# Changing an antibody Fv against an Acetobacter ABM domain-containing protein

Target, an ABM domain-containing protein from Acetobacter: MSEEITVVAFLKAKPGAEEKVAQAMVACIKPSRAESTNSQYVPNRDLDDPQTFVFVERWASRKALHDHMETSHFKTLAAELNTLLDAPIQLHILQPLPGA

Starting heavy (HC) and light (LC) chains, each numbered sequentially: VH: QVQLVQSGAEVKKPGSSVKVSCKASGYTFTDYSINWVRQAPGQGLEYLGIIILGSTPKNYNEKFKGRVTITADKSTSTAYMELSSLRSEDTAVYYCARDGDSGDDDSGAMDVWGQGTMVTVSS VL: DVVMTQSPLSLPVTLGQPASISCRSSQSRQSWKEITLIYWFQQRPGQSPRRLIYQMSYRSSGVPDRFSGSGSGTDFTLKISRVEAEDVGVYYCMQWDMVQATFGQGTKLEIK

Structure prediction before any mutation:
């Protein structure tokens, strides 16, 4: 049975690419939130490390996340980030613990 | 019905360039991505790159970076792949393939393929 | 870079019997934990490739239910529950890594 998931993605921008990374992430907000299976899609800037950005997301299922990764807006984001990041994206697909 | 129709076979000399076309019909061209894949005679499939038609970005297989150029003409719903500095090992069938968009039947990469274009590189 | 390794490379099968094709990714698991963007393609003799399976286990429209995909971690499998004459061809696995595709070397299925 499909369960709603939380997704956290950590991005590390190359020095000097921080604003371009932020712009690419922001451009993905509206189309991602328009997907019927999305209930949260929030890009964040780390307050202490200007190179660190974090997506906090909520999707109806793992399949919903994989469908999102096949959208044109996600492919655009991935292609733009391909030259802007200092490290591979760390992706965590999470299930809330009981009581959360 | 979704179709990708490619240009005809080409015979080229080493050192020249080839530009293969891929005309799309039956769907909204700018809503989908186009990939290019090749297959040398008797060999497997080898990825060349992608153009994402809802935006500007393109990505290429690093092996071909500098020799491959992927473009599109939105007014004619046609994608192009150009390979320069041709060598005999570039002899292959070249395919275009569309990515699907969201949805059970159309989701995922490379859901529709062109018929292929044979490019022969010989002196 | 990712390498996709298929096994076996040649698969002779008796009509009506099951067939199984394995695919293994060399990808580091750290970046790809829980990712299931694995695809299977069939290429019949003289034809363009045809997608059979997307996102590891979903059949493309028009693909018979005798085809199924599964896997976890770096190991993936395409199964054909009962091989038919029309299944002759070369089968490719593919991993999509968000920016590009990497194909396995292919498995030639033939009727013995």

All structures and binding effects were predicted computationally, not measured.

## HC G to P at position 54; LC W to V at position 32

This mutant scored above the start and became the running best. HC G54 in CDR-H2 had grazed target S72, whereas proline made no stable contact, nor did either residue at LC 32 in CDR-L1. HC S55 lost its packing against target T76, so the contacts did not explain the gain.

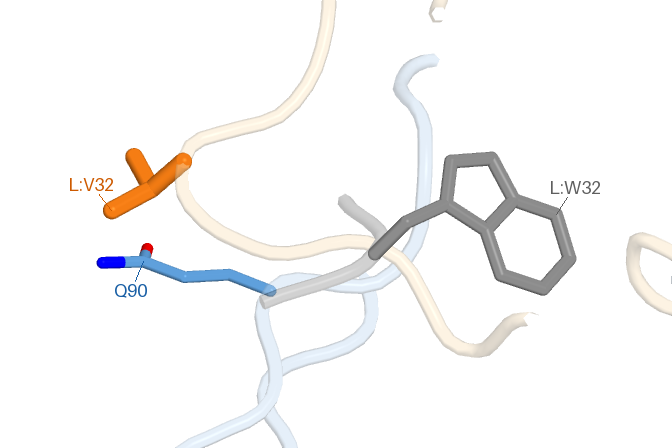
LC W to V at position 32 near target Q90, with the old side chain gray, the new orange and the target blue. Throughout, dashed lines are the polar contacts of just the one model drawn; some don't hold up in repeat predictions, and the text doesn't count them.

## HC I to D at position 52, P to N at 57; LC V to Q at position 32, I to V at 35

These changes were predicted to be severely damaging, and no reliable complex emerged. In CDR-H2, HC I52 and P57 had rested against the target's helical K75 and T76, respectively. Polar replacements may have spoiled that packing, though none was tested alone.

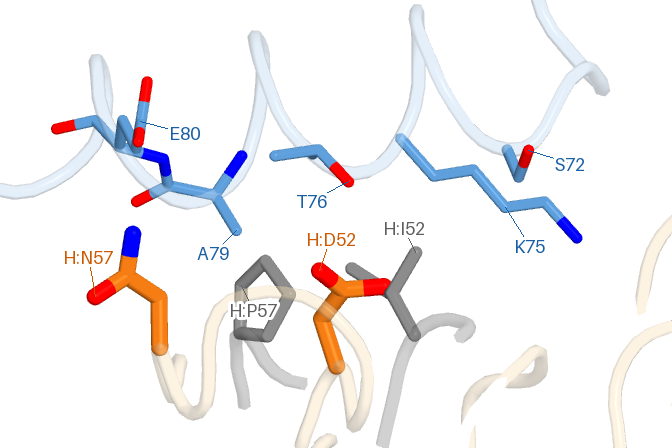
HC I to D at position 52 and P to N at 57, with target K75 and T76.

## HC S to R at position 33, G to S at 108; LC Q to R at position 30

The mutant scored far below the running best and could not be placed confidently. HC S33 and LC Q30 had brushed target K75 and P88, respectively, while the HC G108 backbone hydrogen-bonded to target E70. Arginine beside K75 plausibly brought crowding and charge repulsion.

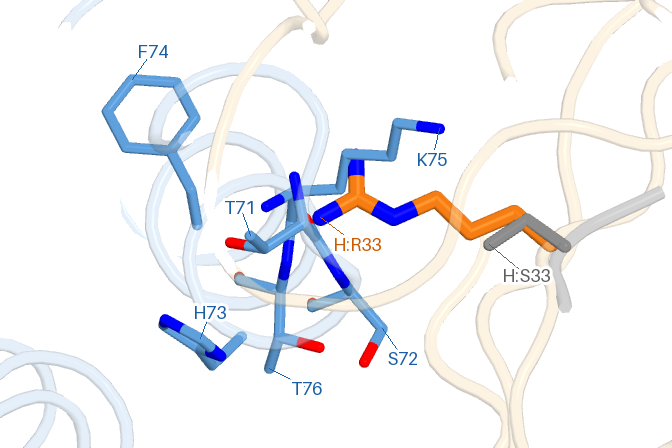
HC S to R at position 33, with target S72 and K75.

## HC I to L at position 52, L to R at 53, D to F at 101; LC L to Y at position 37

Much weaker binding was predicted, with no dependable pose. HC D101 had hydrogen-bonded to the target's S72 backbone, which phenylalanine's side chain cannot do. Packing of HC I52 against target K75, and LC L37 against target H66 and M69, may also have suffered.

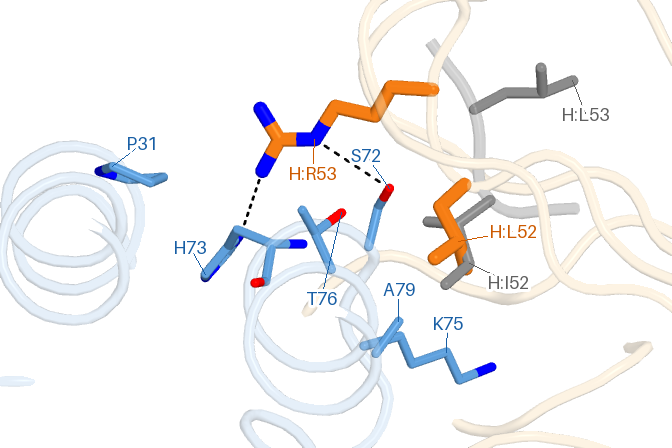
HC I to L at position 52 and L to R at 53, with target S72 and K75.

## HC D to G at position 101, G to D at 103; LC S to R at position 31

This combination was predicted to be harmful. LC R31 gained hydrogen bonds to target N82 and the I89 backbone, but HC N59 lost its bond to N82. In CDR-H3, G101 gave up the bond to target S72 and D103 found no partner. The losses apparently outweighed the gains.

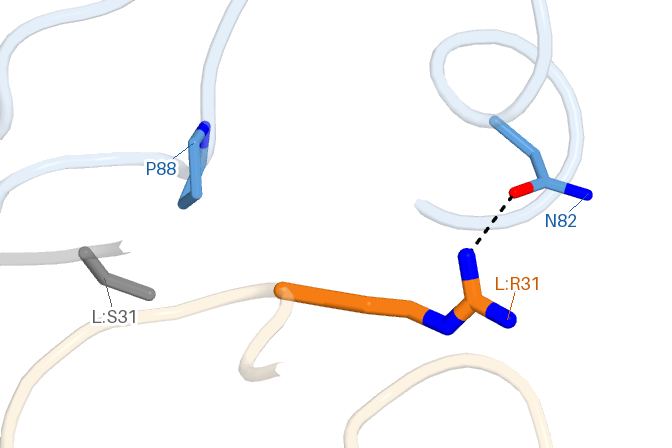
LC S to R at position 31, with target N82 and P88.

## HC S to L at position 102, S to I at 107; LC S to Y at position 31

Predicted to bind more tightly, this mutant became the running best. The serines had only skimmed the target. Now HC L102 packed against target E35 and T71, HC I107 against D67 and E70, and LC Y31 against I89. The larger side chains probably buried more surface, offsetting lost hydrogen bonds to target N82 and E70.

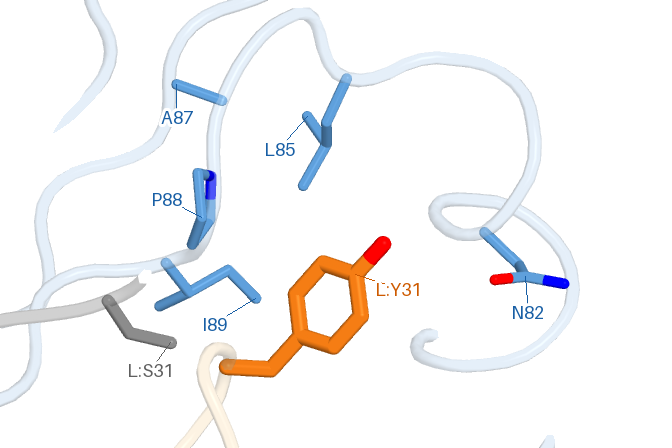
LC S to Y at position 31, with target P88 and I89.

## HC I to L at position 52, G to N at 108; LC V to Y at position 99

The result scored far below the running best, leaving the pose uncertain. LC V99 in CDR-L3 had leaned on target N82, and HC G108 lay near target E70. Bulkier residues may not have fitted, although reshaping HC I52 was another possible cause.

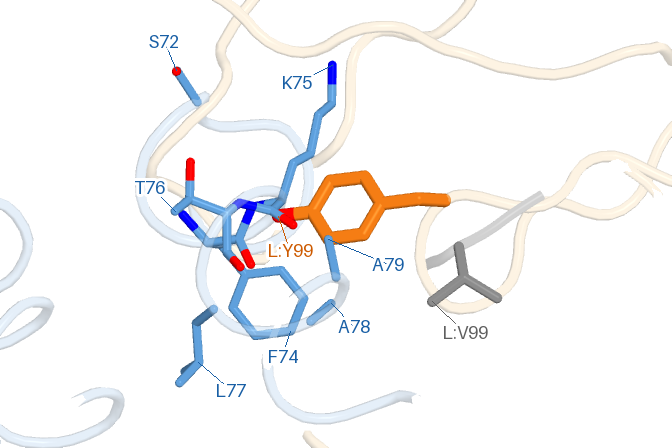
LC V to Y at position 99, with target K75, A78 and A79.

## HC L to P at position 102; LC Y to G at position 31

This pair was predicted to be very harmful. HC P102 met target E70 instead of E35 and T71, LC G31 lost the packing against target I89, and the binder shifted. This supported the value of the recently added side chains, though proline may also have distorted CDR-H3.

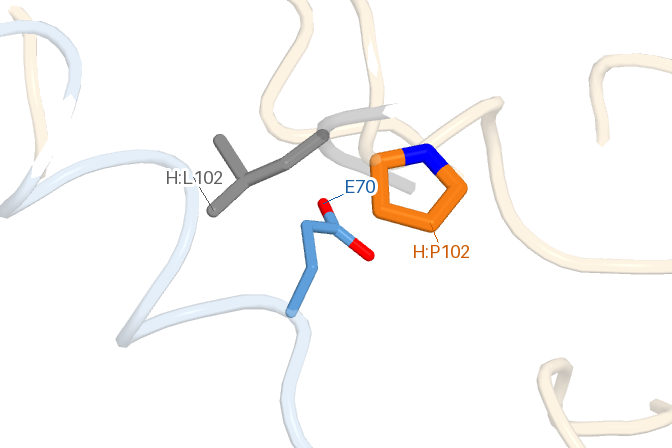
HC L to P at position 102, with target E70.

## HC P to V at position 57

The change was predicted to be advantageous and was kept. Valine lay against target T76, as proline had, and HC S55 regained its packing there. Removing proline's backbone restraint perhaps let CDR-H2 settle against the helix.

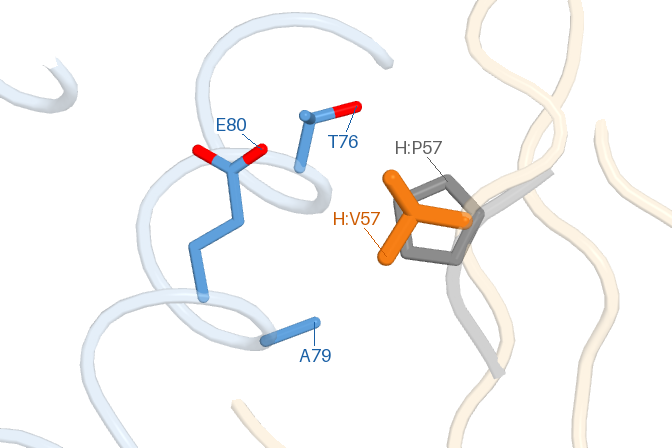
HC P to V at position 57, with target T76, A79 and E80.

## HC I to L at position 52; LC I to Q at position 35

Predicted binding fell sharply, with no trustworthy pose. LC I35 had contacted target M69 and L91, a hydrophobic patch likely unsuited to glutamine. HC I52 had packed against target S72 and K75, and every mutant replacing it fared very poorly, though always alongside other changes.

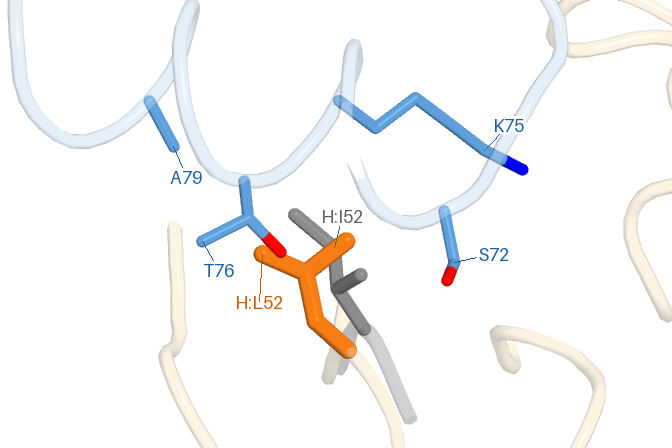
HC I to L at position 52, with target S72 and K75.

## HC S to D at position 33

This CDR-H1 mutant scored below the running best. Where serine had grazed target K75, aspartate formed a salt bridge to it and a hydrogen bond to S72. However, HC S55 lost packing against target T76, as did LC I35 against L91. Those losses, or the cost of stripping water from a charge, may have dominated.

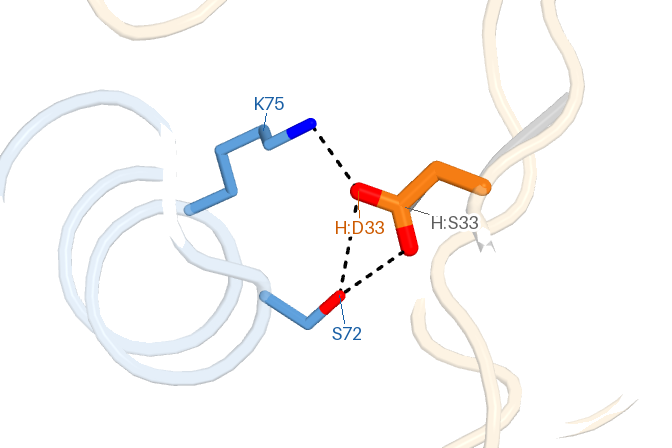
HC S to D at position 33, with target S72 and K75.

## HC S to D at position 33; LC Q to P at position 30, I to L at 35

Together these were predicted to be damaging. HC D33 made the same bonds, LC P30 packed against target P88, and LC L35 preserved contact with target M69 and L91. HC S55 again lost its packing on target T76, a possible but unproven cause.

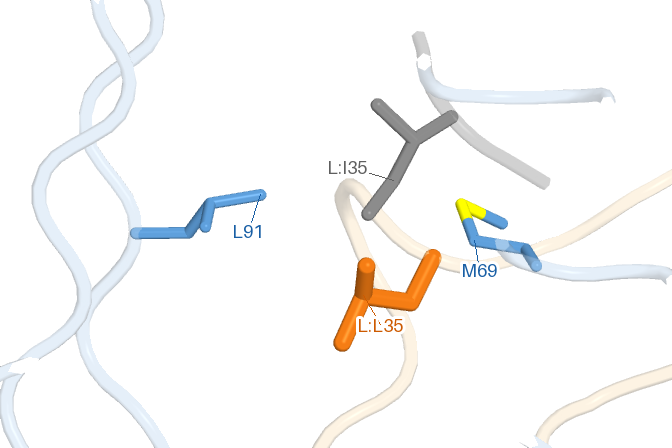
LC I to L at position 35, with target M69 and L91.

## HC D to A at position 111; LC R to N at position 29, E to A at 34, I to L at 35

This set was predicted to be helpful and was carried forward. LC E34 had hardly reached target R62 and H66, whereas alanine nestled against L91 and I93 on the target's strand. LC L35 added target I89, and LC Y31 added H92. A less charged CDR-L1 seemed to suit this largely hydrophobic strand. LC N29 only grazed target Q90, and HC A111 made no lasting contact.

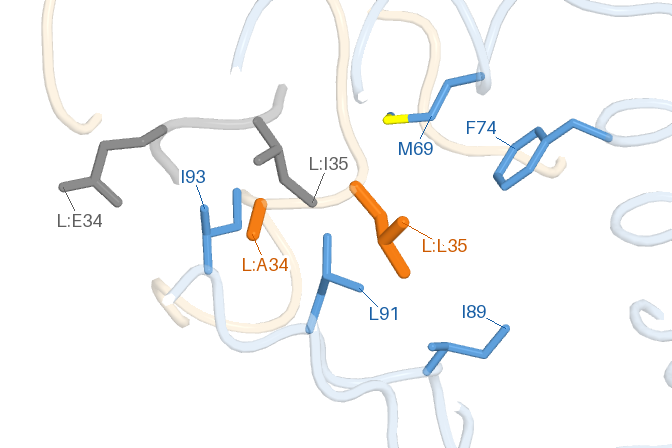
LC I to L at position 35 and E to A at 34, with target I89, L91 and I93.

## HC D to G at position 101; LC Y to R at position 31, T to A at 36

The mutant was predicted to bind more weakly than the running best. LC Y31 had lain along target Q90, L91 and H92, pairing its backbone with L91. Arginine bonded to N82 and I89 instead, probably a poorer fit to the strand. HC G101 and LC A36 lost only glancing contacts.

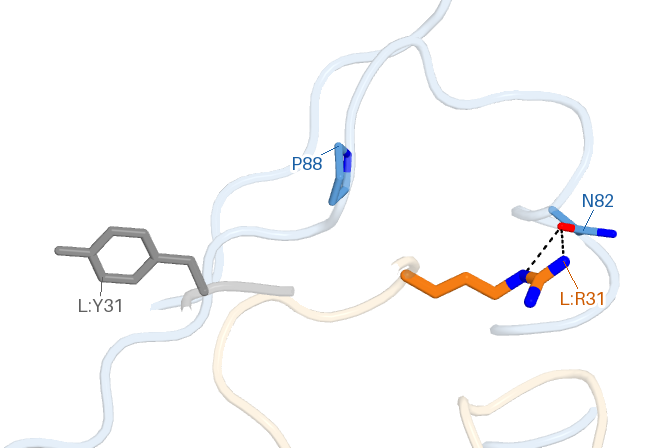
LC Y to R at position 31, with target N82 and P88.

## HC L to H at position 53, G to F at 100, I to H at 107

These changes were predicted to be harmful. HC L53's backbone bond to target S72 and HC I107's packing against target D67 gave way to faint contacts, while HC F100 merely brushed target K75. The rings apparently added bulk without fitting closely.

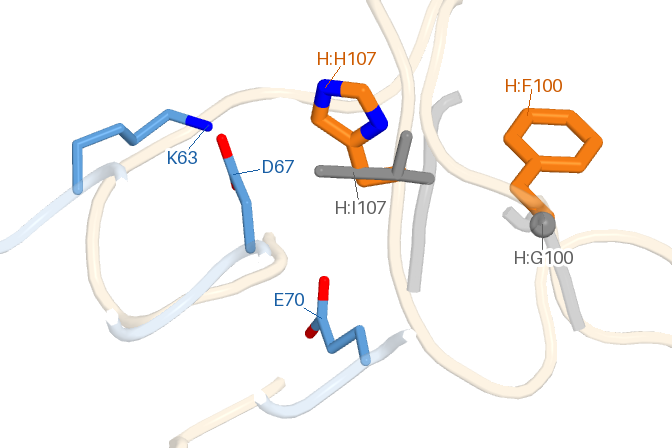
HC I to H at position 107 and G to F at 100, with target K63, D67 and E70.

## LC T to F at position 36

Phenylalanine scored below the running best. Threonine had lightly touched target M69, but the ring found no steady partner. Contacts from HC V57, HC N59 and LC Y31 to target E80, N82 and Q90, respectively, disappeared, suggesting an indirect disturbance.

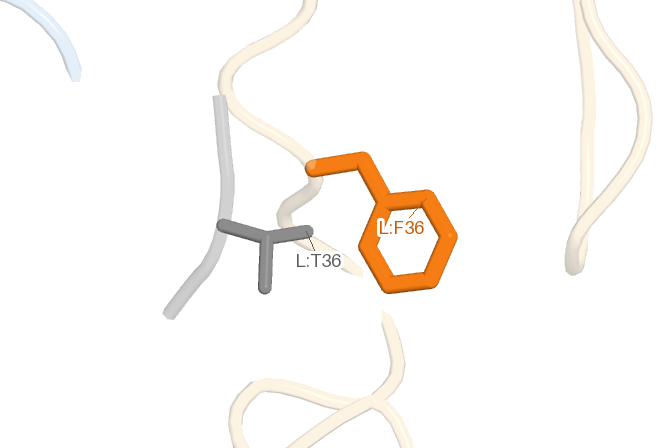
LC T to F at position 36, with no target residue close enough to draw.

## HC S to D at position 33, T to D at 56; LC D to L at position 97

This mutant scored above the running best and replaced it. HC D33 again bonded to target S72 and K75, this time with HC S55 packing intact. HC 56 and LC 97 had no stable target contact before or after. Elsewhere, HC P54, HC N59 and LC M98 gained contacts with target S72, A79 and N82, respectively, while others to S72, E80 and M69 were lost. Since D33 alone had scored lower, its benefit, if any, probably depended on accompanying or intervening changes.

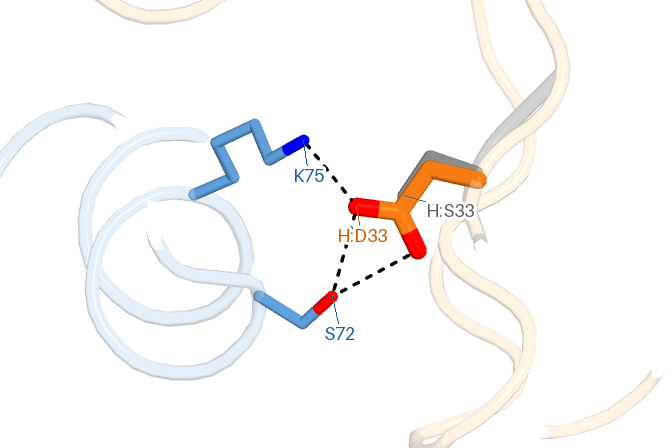
HC S to D at position 33, beside target S72 and K75.

## The overall best and what the predictions favored

The last mutant was the overall best, scoring far above the start. It carried HC D33, P54, D56, V57, L102, I107 and A111, with LC N29, Y31, V32, A34, L35 and L97.

Final design: VH: QVQLVQSGAEVKKPGSSVKVSCKASGYTFTDYDINWVRQAPGQGLEYLGIIILPSDVKNYNEKFKGRVTITADKSTSTAYMELSSLRSEDTAVYYCARDGDLGDDDIGAMAVWGQGTMVTVSS VL: DVVMTQSPLSLPVTLGQPASISCRSSQSNQYVKALTLIYWFQQRPGQSPRRLIYQMSYRSSGVPDRFSGSGSGTDFTLKISRVEAEDVGVYYCMQWLMVQATFGQGTKLEIK

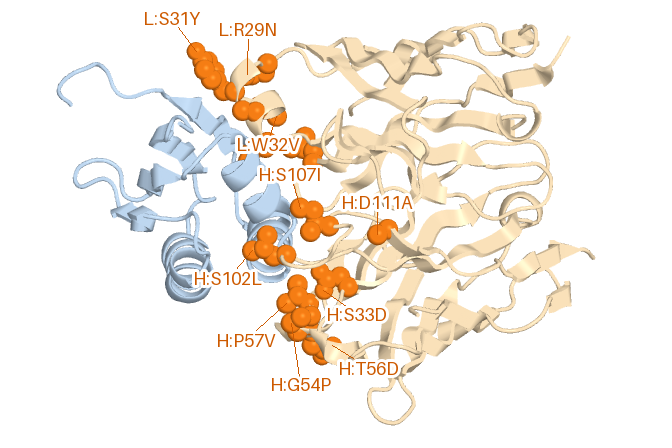
The final complex, with the target pale blue, the binder pale orange and changed side chains as orange spheres.

Along the target's S72–T76 stretch, the predictions favored branched hydrophobic residues at HC I52 and V57, a hydrogen bond from HC S55, and acidic HC D99 beside target K75. Around target D67–T71, they favored aliphatic HC L102 and I107, with hydrogen bonds from LC Y39 and Q55. The target's I89–I93 strand was best matched by aromatic LC Y31, small A34 and hydrophobic L35.

The predictions disfavored phenylalanine at LC 36, along with combinations that replaced HC I52, D101 or G108, put arginine at HC 33 or LC 31, or made LC 35 polar. Most evidence came from grouped changes, but it generally favored close nonpolar packing, with new polar bonds worthwhile only where the surrounding fit largely survived.